User: A phenylalanine on a loop, just after a proline and an alanine, stands out in this binding site on large ribosomal subunit protein bL25 (an L25 domain-containing protein) from Eubacteriales. The binder is an antibody Fv.

Target: MLEVFKRDLSQNNKKLRKSGYILGLIYGPNLEQDIPIQIPKTPFLRFVEDNNDLSVDLLLDGHIKKCIITEIQSQPAFEGYMHINFRCIE

Starting design: VH: QITLKESGPTLVKPTQTLTLTCTFSGFSSDPAFVIVSWIRQPPGKALEWLASINDDDEKYNNPSLKSRLTVTKDTSKNQVVLTMTNMDPVDTATYYCARIDLPEGRSPSKHIWGQGTLVTVSS VL: DIQMTQSPSSLSTSVGDRVTITCRASQDISFDLAWYQQKPGKAPKLLIYAKFMLQSGVASRFSGSGSGTDFTFTISSLQPEDVATYFCQQYKSAPYTFGQGTKLEIK

The two are predicted to dock like this:
Amino acid sequence: MLEVFKRDLSQNNKKLRKSGYILGLIYGPNLEQDIPIQIPKTPFLRFVEDNNDLSVDLLLDGHIKKCIITEIQSQPAFEGYMHINFRCIE
Amino acid sequence: QITLKESGPTLVKPTQTLTLTCTFSGFSSDPAFVIVSWIRQPPGKALEWLASINDDDEKYNNPSLKSRLTVTKDTSKNQVVLTMTNMDPVDTATYYCARIDLPEGRSPSKHIWGQGTLVTVSS
Amino acid sequence: DIQMTQSPSSLSTSVGDRVTITCRASQDISFDLAWYQQKPGKAPKLLIYAKFMLQSGVASRFSGSGSGTDFTFTISSLQPEDVATYFCQQYKSAPYTFGQGTKLEIK
């Protein structure tokens, strides 16, 4: 299970990444709108070390969302990820 | 759809400076963070990454070639330029440019390669 | 530098067979692995990025899997047009390094 937070829209994306966050988006058929999120980098890197599939449970505002990772973005020389897309399956 | 084309000399003498240009053409409907890279492939050998430049003008060079490489971009011409000094016969290779588009919406990442240009270094 | 060791160096098999190519990184590269197809005289074509993600327009018979150092590329049912050389690449840490390639042929 991976804890995530709604994105702080008062900060630009570059600053959020420098503050130790990976950015993301939760979307799905049962959501009224896409949810921009920020993901603590270190927990995410630990989570991906042991995973061989794309299924993940996200904890957002005390609620568990069963999701599939649909996009993982990194750039050359960046140690980590820029953006992760999650499709909520429930 | 974006396409890439490498251009520049096909024959260079040892010690000369190589200048290669990657030109983008076409249209992309999705805004994205863009990274452009130069990669070469000597005949019959593995691919070797040379350099990259991104939308923030951050530049990364292969450490084994660092002092020989300069990468720049000219956004007004849709071009990225590689300069490689002090060419040697061992630098004979096909040179490619490649582009990665990283959108932040639901759209997937897009990876696009040019067709490549063979550069021969010979006296 | 992160070394990418690819196996086998060449492979000859029949149309319809399952093909498996492996790549090992000298250190953990997380998701930062790509698989390319290259035909003679042509540019590399990206098939898979981020270990699992199929590039747009790539046939579903291609797939990737693995952990932080050991990676597998699979063609579920080999087709005649899949005759090519296949490369892995890590892009976690510069210099971004490629495997030496696997030449795939049909018997």
């Amino acid at each position: 299970m991976l804890e995530v937070f709604k994105r702080d829209l008062s900060q630009n994306n570059k600053k959020l990444r420098k503050s130790g966050y990976i950015l993301g988006l939760i979307y799905g058929p049962n959501l009224e709108q896409d949810i921009p999120i920020q993901i603590p980098k270190t927990p995410f890197l630990r989570f991906v070390e042991d995973n061989n599939d794309l299924s993940v449970d996200l904890l957002l505002d005390g609620h568990i969302k069963k999701c599939i990772i649909t996009e993982i973005q990194s750039q050359p020389a960046f140690e980590g990820y820029m953006h992760i897309n999650f499709r909520c399956i429930e | 759809q974006i396409t890439l084309k490498e251009s520049g000399p096909t024959l260079v003498k040892p010690t000369q400076t190589l200048t290669l240009t990657c030109t983008f053409s076409g249209f992309s409907s999705d805004p994205a963070f863009v990274i452009v890279s130069w990669i070469r492939q000597p005949p019959g050998k593995a691919l070797e990454w040379l350099a990259s430049i991104n939308d923030d003008d951050e530049k990364y060079n292969n450490p084994s070639l660092k002092s020989r490489l300069t990468v720049t971009k000219d956004t007004s011409k849709n071009q990225v330029v590689l300069t490689m000094t002090n060419m040697d016969p061992v630098d004979t290779a096909t040179y490619y440019c490649a582009r990665i588009d990283l959108p932040e919406g639901r759209s997937p990442s897009k990876h696009i390669w040019g067709q490549g240009t063979l550069v021969t270094v010979s006296s | 530098d992160i070394q990418m060791t690819q196996s086998p160096s060449s492979l000859s098999t029949s149309v319809g067979d399952r093909v498996t190519i492996t790549c090992r990184a000298s250190q953990d590269i997380s998701f930062d692995l790509a698989w390319y197809q290259q035909k003679p005289g042509k540019a590399p074509k990206l098939l898979i990025y981020a270990k699992f993600m199929l590039q747009s327009g790539v046939a579903s018979r291609f797939s990737g899997s693995g952990s932080g150092t050991d990676f597998t590329f699979t063609i579920s049912s080999l087709q005649p047009e899949d005759v090519a050389t296949y490369f892995c690449q890590q892009y976690k840490s510069a210099p971004y390094t490629f495997g030496q390639g696997t030449k795939l042929e049909i018997k």

Advisor: Every structure and binding effect here is computed rather than measured. Numbering is sequential along each chain, with no antibody scheme. Binder residues carry VH or VL; all others, like that phenylalanine, F78, are the target's.

User: Is Y to R at position 60 of VH, with K to Y at position 92 of VL, harmful or helpful?

Advisor: Helpful, apparently: predicted binding improves greatly, and this variant becomes the running best. VH Y60 rests against target A77, whereas VH R60 lies along F78 and forms a salt bridge with E79. Arginine's long stem and positive tip plausibly suit this aromatic and acidic pair. VH S52, VH N54 and VH E58 also gather around F78. VL position 92 only grazes the target before and after, though neither change is tested alone.

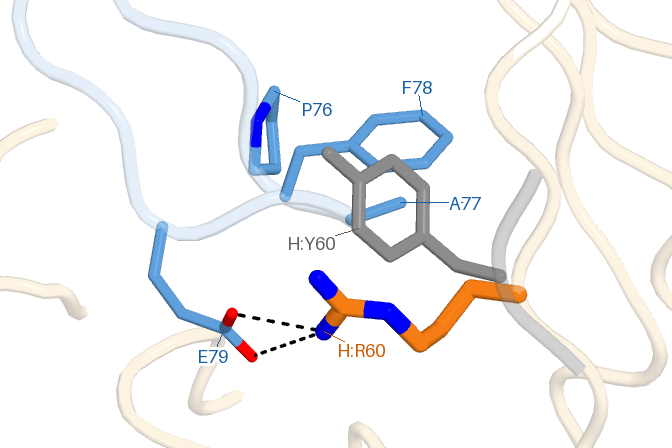
Y to R at VH position 60 beside target P76, A77, F78 and E79, with the old side chain gray, the new orange and the target blue. These views use one predicted model apiece and draw its polar contacts as dashes; the text follows the consensus of the predictions, so the two can differ.

User: Could you check whether F to P at position 31 and Y to Q at position 96, both in VL, give the target a stronger partner than the running best?

Advisor: No, a far weaker one is predicted. VL F31 covers target L45, V48, E49 and Y81, while proline holds no lasting contact. VL Y96 hydrogen-bonds to E79 and the A77 backbone, while glutamine just rests on P76. The binder shifts, perhaps because two aromatic supports go at once.

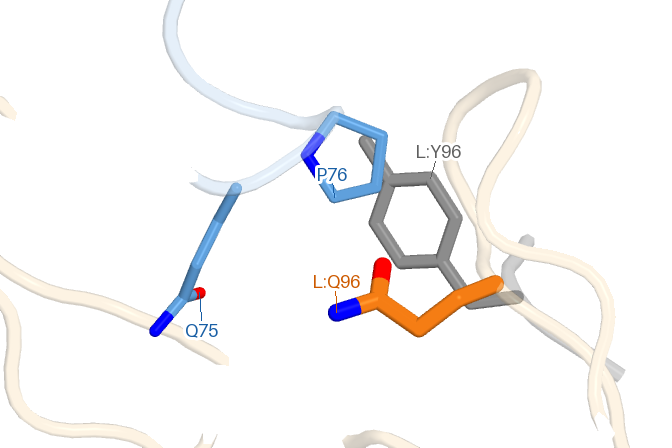
Y to Q at VL position 96 near target Q75 and P76, with the old binder overlaid on the new pose.

User: What's the verdict on I to H at position 35 and N to S at position 54, both in VH?

Advisor: Unfavourable, with weaker predicted binding. Both original residues touch target Q75 and F78, with VH N54 hydrogen-bonding to Q75. Histidine keeps only F78, and serine seems too short to reach either.

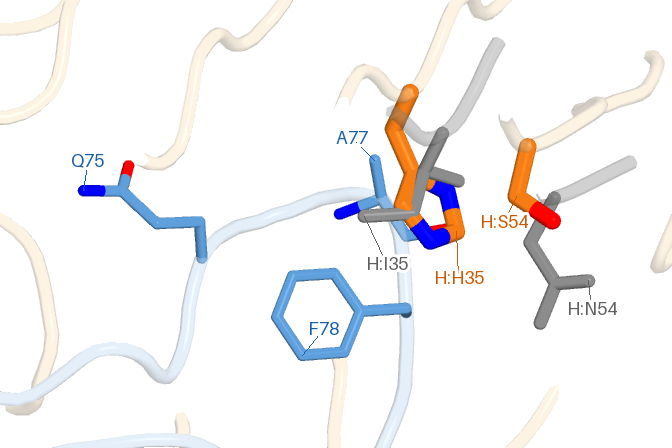
I to H at VH position 35 and N to S at VH position 54, with target Q75, A77 and F78.

User: Determine whether binding rises after A to Y at position 50 and F to I at position 52, both in VL.

Advisor: No, it is predicted to fall sharply. VL A50 grazes target I72, and VL F52 lies against V48, N52 and L54. Neither replacement keeps a stable contact, and the binder moves. Tyrosine may be too large here, or isoleucine the wrong shape.

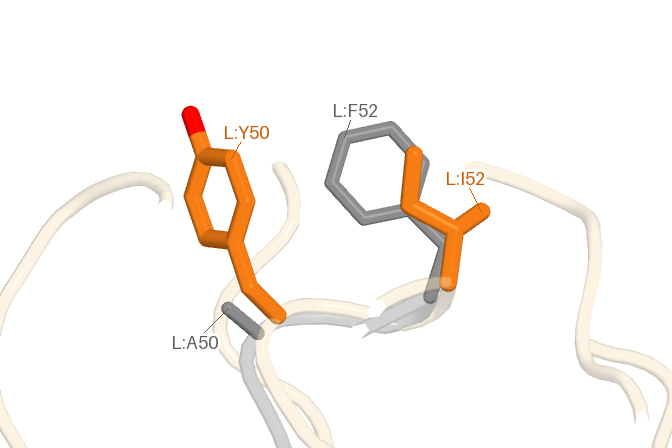
A to Y at VL position 50 and F to I at VL position 52, with the old binder overlaid on the new pose and no target residue near enough to draw.

User: Would you keep or drop the variant with I to L at position 35 and L to F at position 102, both in VH?

Advisor: Either way; computed binding hardly shifts, so the running best stays. VH L35 adds target P76 to its contacts, and VH F102 spreads beyond Q73 to S74, Q75 and M82. However, VH E104 loses its salt bridge to R17, which may offset the extra packing.

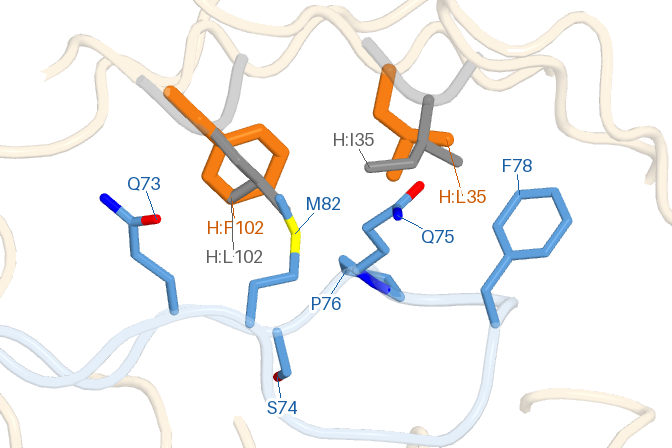
I to L at VH position 35 and L to F at VH position 102, with target Q73, Q75, P76, F78 and M82.

User: Is L to E at position 102 of VH, with F to L at position 31 of VL, harmful or helpful?

Advisor: Very harmful, the prediction suggests. VH position 102 trades packing against target Q73 for a salt bridge with R17, but VH E104 loses its own, so the two acids may compete. The smaller VL L31 retains V48 and Y81 but gives up L45 and E49.

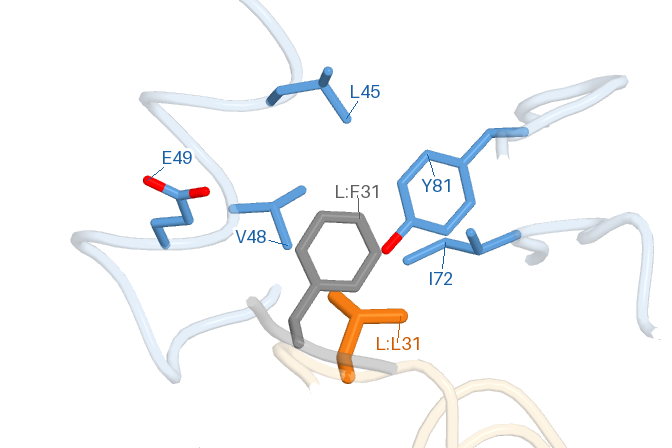
F to L at VL position 31, with target L45, V48, E49, I72 and Y81.

User: Could you check whether F to S at position 52 and Y to F at position 96, both in VL, make a stronger partner than the running best?

Advisor: No, a much weaker one, as modelled. VL S52 lets go of target V48, N52 and L54. VL F96 sits against P76 and A77 but, lacking the hydroxyl, loses the hydrogen bonds to A77 and E79. The binder adopts a different pose, and either loss could be responsible.

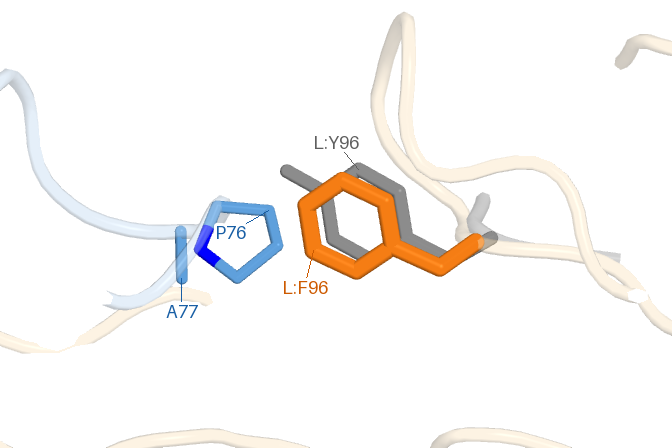
Y to F at VL position 96 near target P76 and A77, with the old binder overlaid on the new pose.

User: What's the verdict on F to T at position 33 and E to I at position 104, both in VH?

Advisor: Unfavourable, with far weaker binding expected. VH F33 covers target Q75 and M82, while VH E104 pairs with R17, touches H83 and makes a backbone hydrogen bond to Q73. The variant sits differently, its threonine merely brushing Q73 and its isoleucine Y81. Losing both a broad ring and a charge pair probably unsettles it.

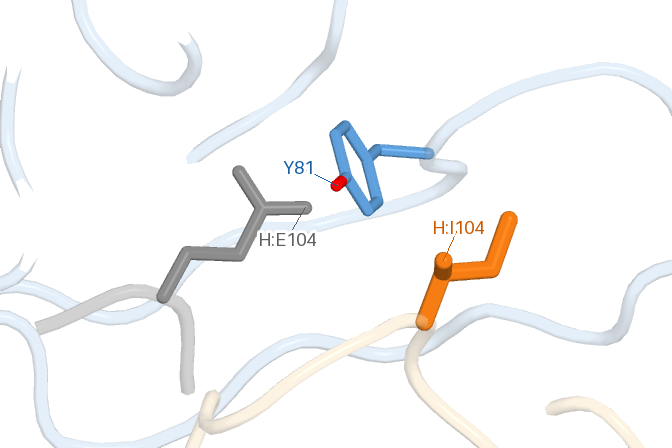
E to I at VH position 104 near target Y81, with the old binder overlaid on the new pose.

User: Determine whether binding rises after L to V at position 102 of VH and K to N at position 51 of VL.

Advisor: No, predicted binding falls steeply. In the running best, VH L102 touches target Q73, and VL K51 hydrogen-bonds to N52 and the backbones of V48, E49 and N51. Asparagine may lack the reach for that helix end, but the variant's placement is too uncertain to read new contacts.

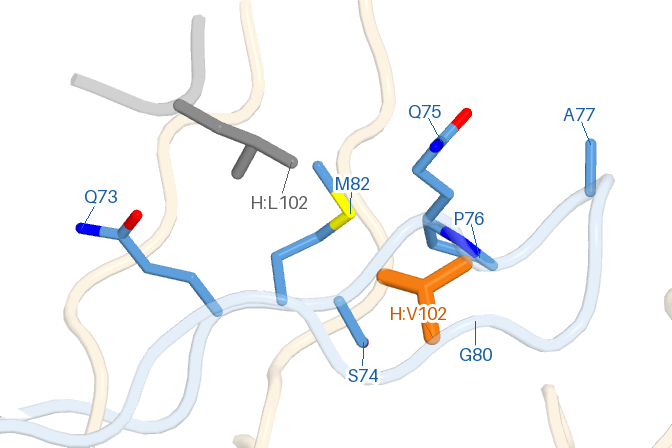
L to V at VH position 102 near target Q73, S74, Q75 and M82, with the variant overlaid on the earlier pose.

User: Would you keep or drop the variant with F to M at position 52 and Y to T at position 91, both in VL?

Advisor: Keep it; predicted binding improves, and both changes enter the running best. VL M52 retains target N52 and L54 but leaves V48, while VL T91 touches P76 as the tyrosine does. The added contacts lie elsewhere: VH G105 and VH S107 make backbone hydrogen bonds to Q73, and VH R106 meets L25. Slimmer side chains may let that VH loop settle closer.

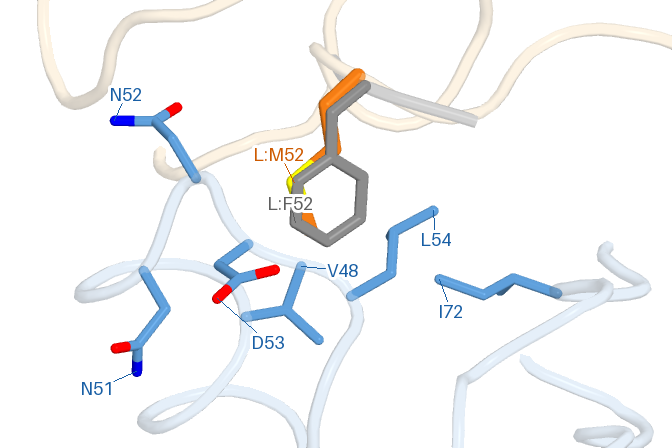
F to M at VL position 52, with target V48, N52, L54 and I72.

User: Is S to I at position 30 with M to F at position 52, both in VL, harmful or helpful?

Advisor: Harmful, apparently, with lower predicted affinity. VL I30 presses against target E49, which serine only skims, and VL F52 regains V48. Yet VH G105 loses its bond to Q73 and VH R106 leaves L25, so extra VL packing may come at the VH loop's expense.

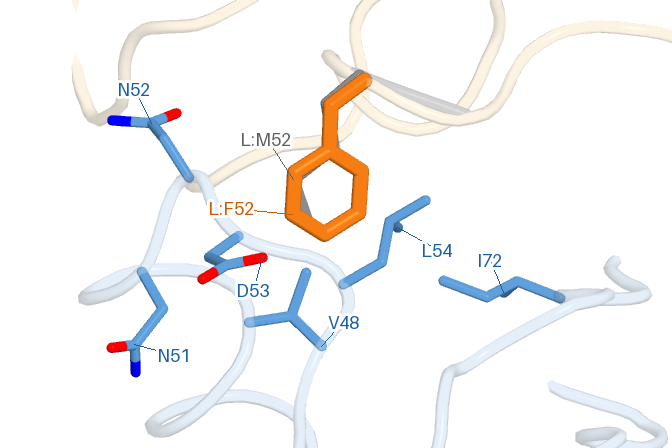
M to F at VL position 52, with target V48, N52, L54 and I72.

User: Could you check whether K to F at position 110 of VH and S to I at position 30 of VL give the target a stronger partner?

Advisor: No, the computed partner is far weaker. VL I30 again leans on target E49, while neither residue at VH position 110 holds the target steadily. Nearby, VH P103 loses its packing against Q73 and VH E104 its salt bridge to R17. An indirect effect on loop shape is possible, but the changed residues' own contacts don't explain the drop.

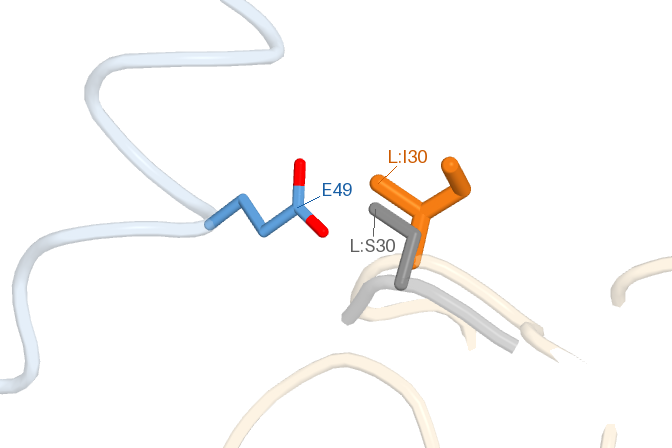
S to I at VL position 30, with target E49.

User: What's the verdict on R to Y at position 60 of VH with S to I at position 30 of VL?

Advisor: Unfavourable: modelled binding weakens. VH Y60 only brushes target A77 and F78, giving up arginine's F78 packing and E79 salt bridge. That fits a preference for a long, positive side chain, although VL I30, once more against E49, may share the blame.

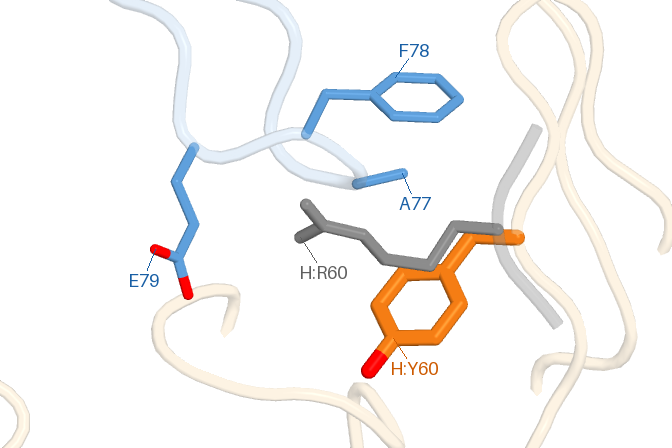
R to Y at VH position 60, with target A77, F78 and E79.

User: Determine whether binding rises after R to H at position 106 of VH and F to I at position 31 of VL.

Advisor: No, it is expected to fall. VH H106 still lies against target L25 and Y27 but, being shorter and mostly uncharged, lacks arginine's salt bridge to D34. VL I31 keeps V48, E49 and Y81 but misses L45. Either loss could matter.

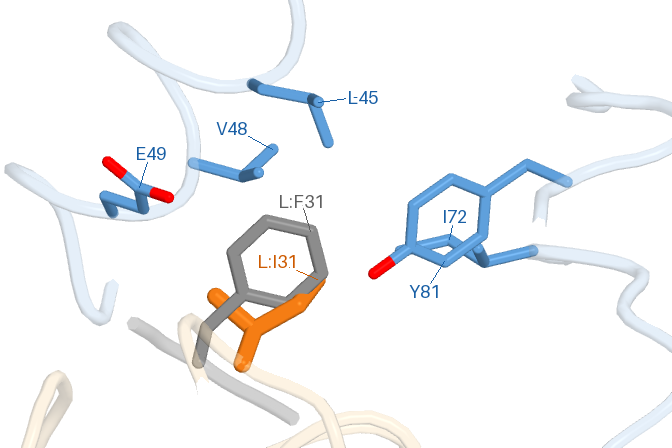
F to I at VL position 31, with target L45, V48, E49, I72 and Y81.

User: Would you keep or drop the variant with I to T at position 100 of VH and T to Y at position 91 of VL?

Advisor: Either way; predicted binding is about the same, and neither change is carried forward. VH T100 meets target P76 as isoleucine does. VL Y91 swaps threonine's P76 packing for glancing contacts with S74, Q75, P76 and E79. Both positions seem tolerant, unless the effects cancel.

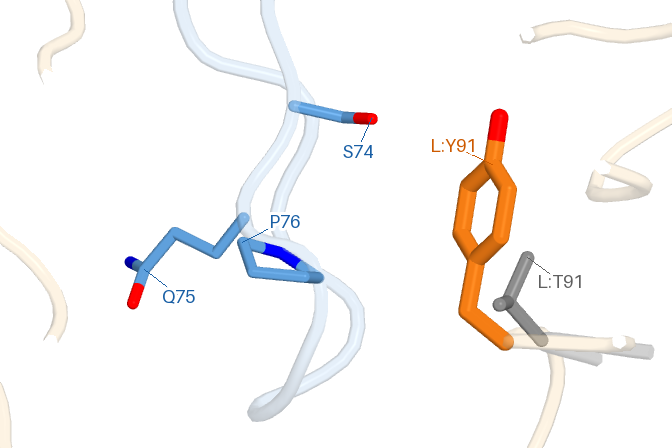
T to Y at VL position 91, with target S74, Q75 and P76.

User: Is F to L at position 33 of VH, with S to Y at position 30 of VL, harmful or helpful?

Advisor: Harmful, apparently, with a large predicted loss. VH L33 preserves the contact with target Q75, and VL Y30 presses on E49 where serine only skims it. Elsewhere, VH R60 loses its salt bridge to E79 and VH L102 leaves S74, suggesting that the changes in size disturb the wider fit.

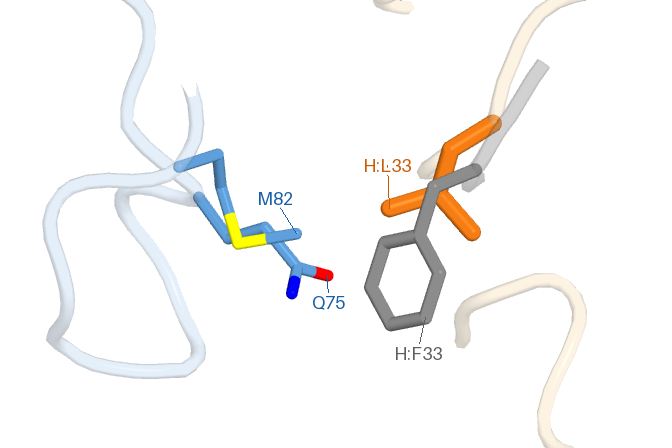
F to L at VH position 33, with target Q75 and M82.

User: Which design is best overall?

Advisor: The one carrying VH R60, VL M52, VL T91 and VL Y92. It is predicted to bind far better than the start, with a confidently modelled interface.

Its sequence: VH: QITLKESGPTLVKPTQTLTLTCTFSGFSSDPAFVIVSWIRQPPGKALEWLASINDDDEKRNNPSLKSRLTVTKDTSKNQVVLTMTNMDPVDTATYYCARIDLPEGRSPSKHIWGQGTLVTVSS VL: DIQMTQSPSSLSTSVGDRVTITCRASQDISFDLAWYQQKPGKAPKLLIYAKMMLQSGVASRFSGSGSGTDFTFTISSLQPEDVATYFCQQTYSAPYTFGQGTKLEIK

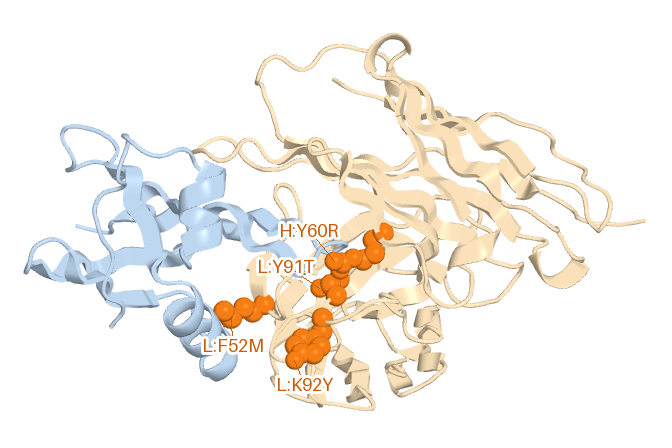
The whole final complex, with the target pale blue, the binder pale orange and side chains that differ from the start as orange spheres.

User: What does this target want from a binder?

Advisor: Since the changes come in pairs, single-position preferences are inferences. The predictions favor enclosing the target's loop from P76 to E79, with arginine at VH 60, tyrosine at VL 96, asparagine at VH 54 and an aliphatic side chain at VH 35. Along the target's strands, they favor phenylalanine at VH 33 and a VH loop whose backbone bonds to Q73, with VH E104 and VH R106 matching the charges of R17 and D34. Around the helix bearing V48, they favor phenylalanine at VL 31, lysine at VL 51 and flexible, hydrophobic methionine at VL 52.

They disfavor bulk at VL 30 or VL 50, a second acid at VH 102, and shortening the side chains that supply those hydrogen bonds and salt bridges. Extra local packing appears to earn little when it costs polar contacts elsewhere.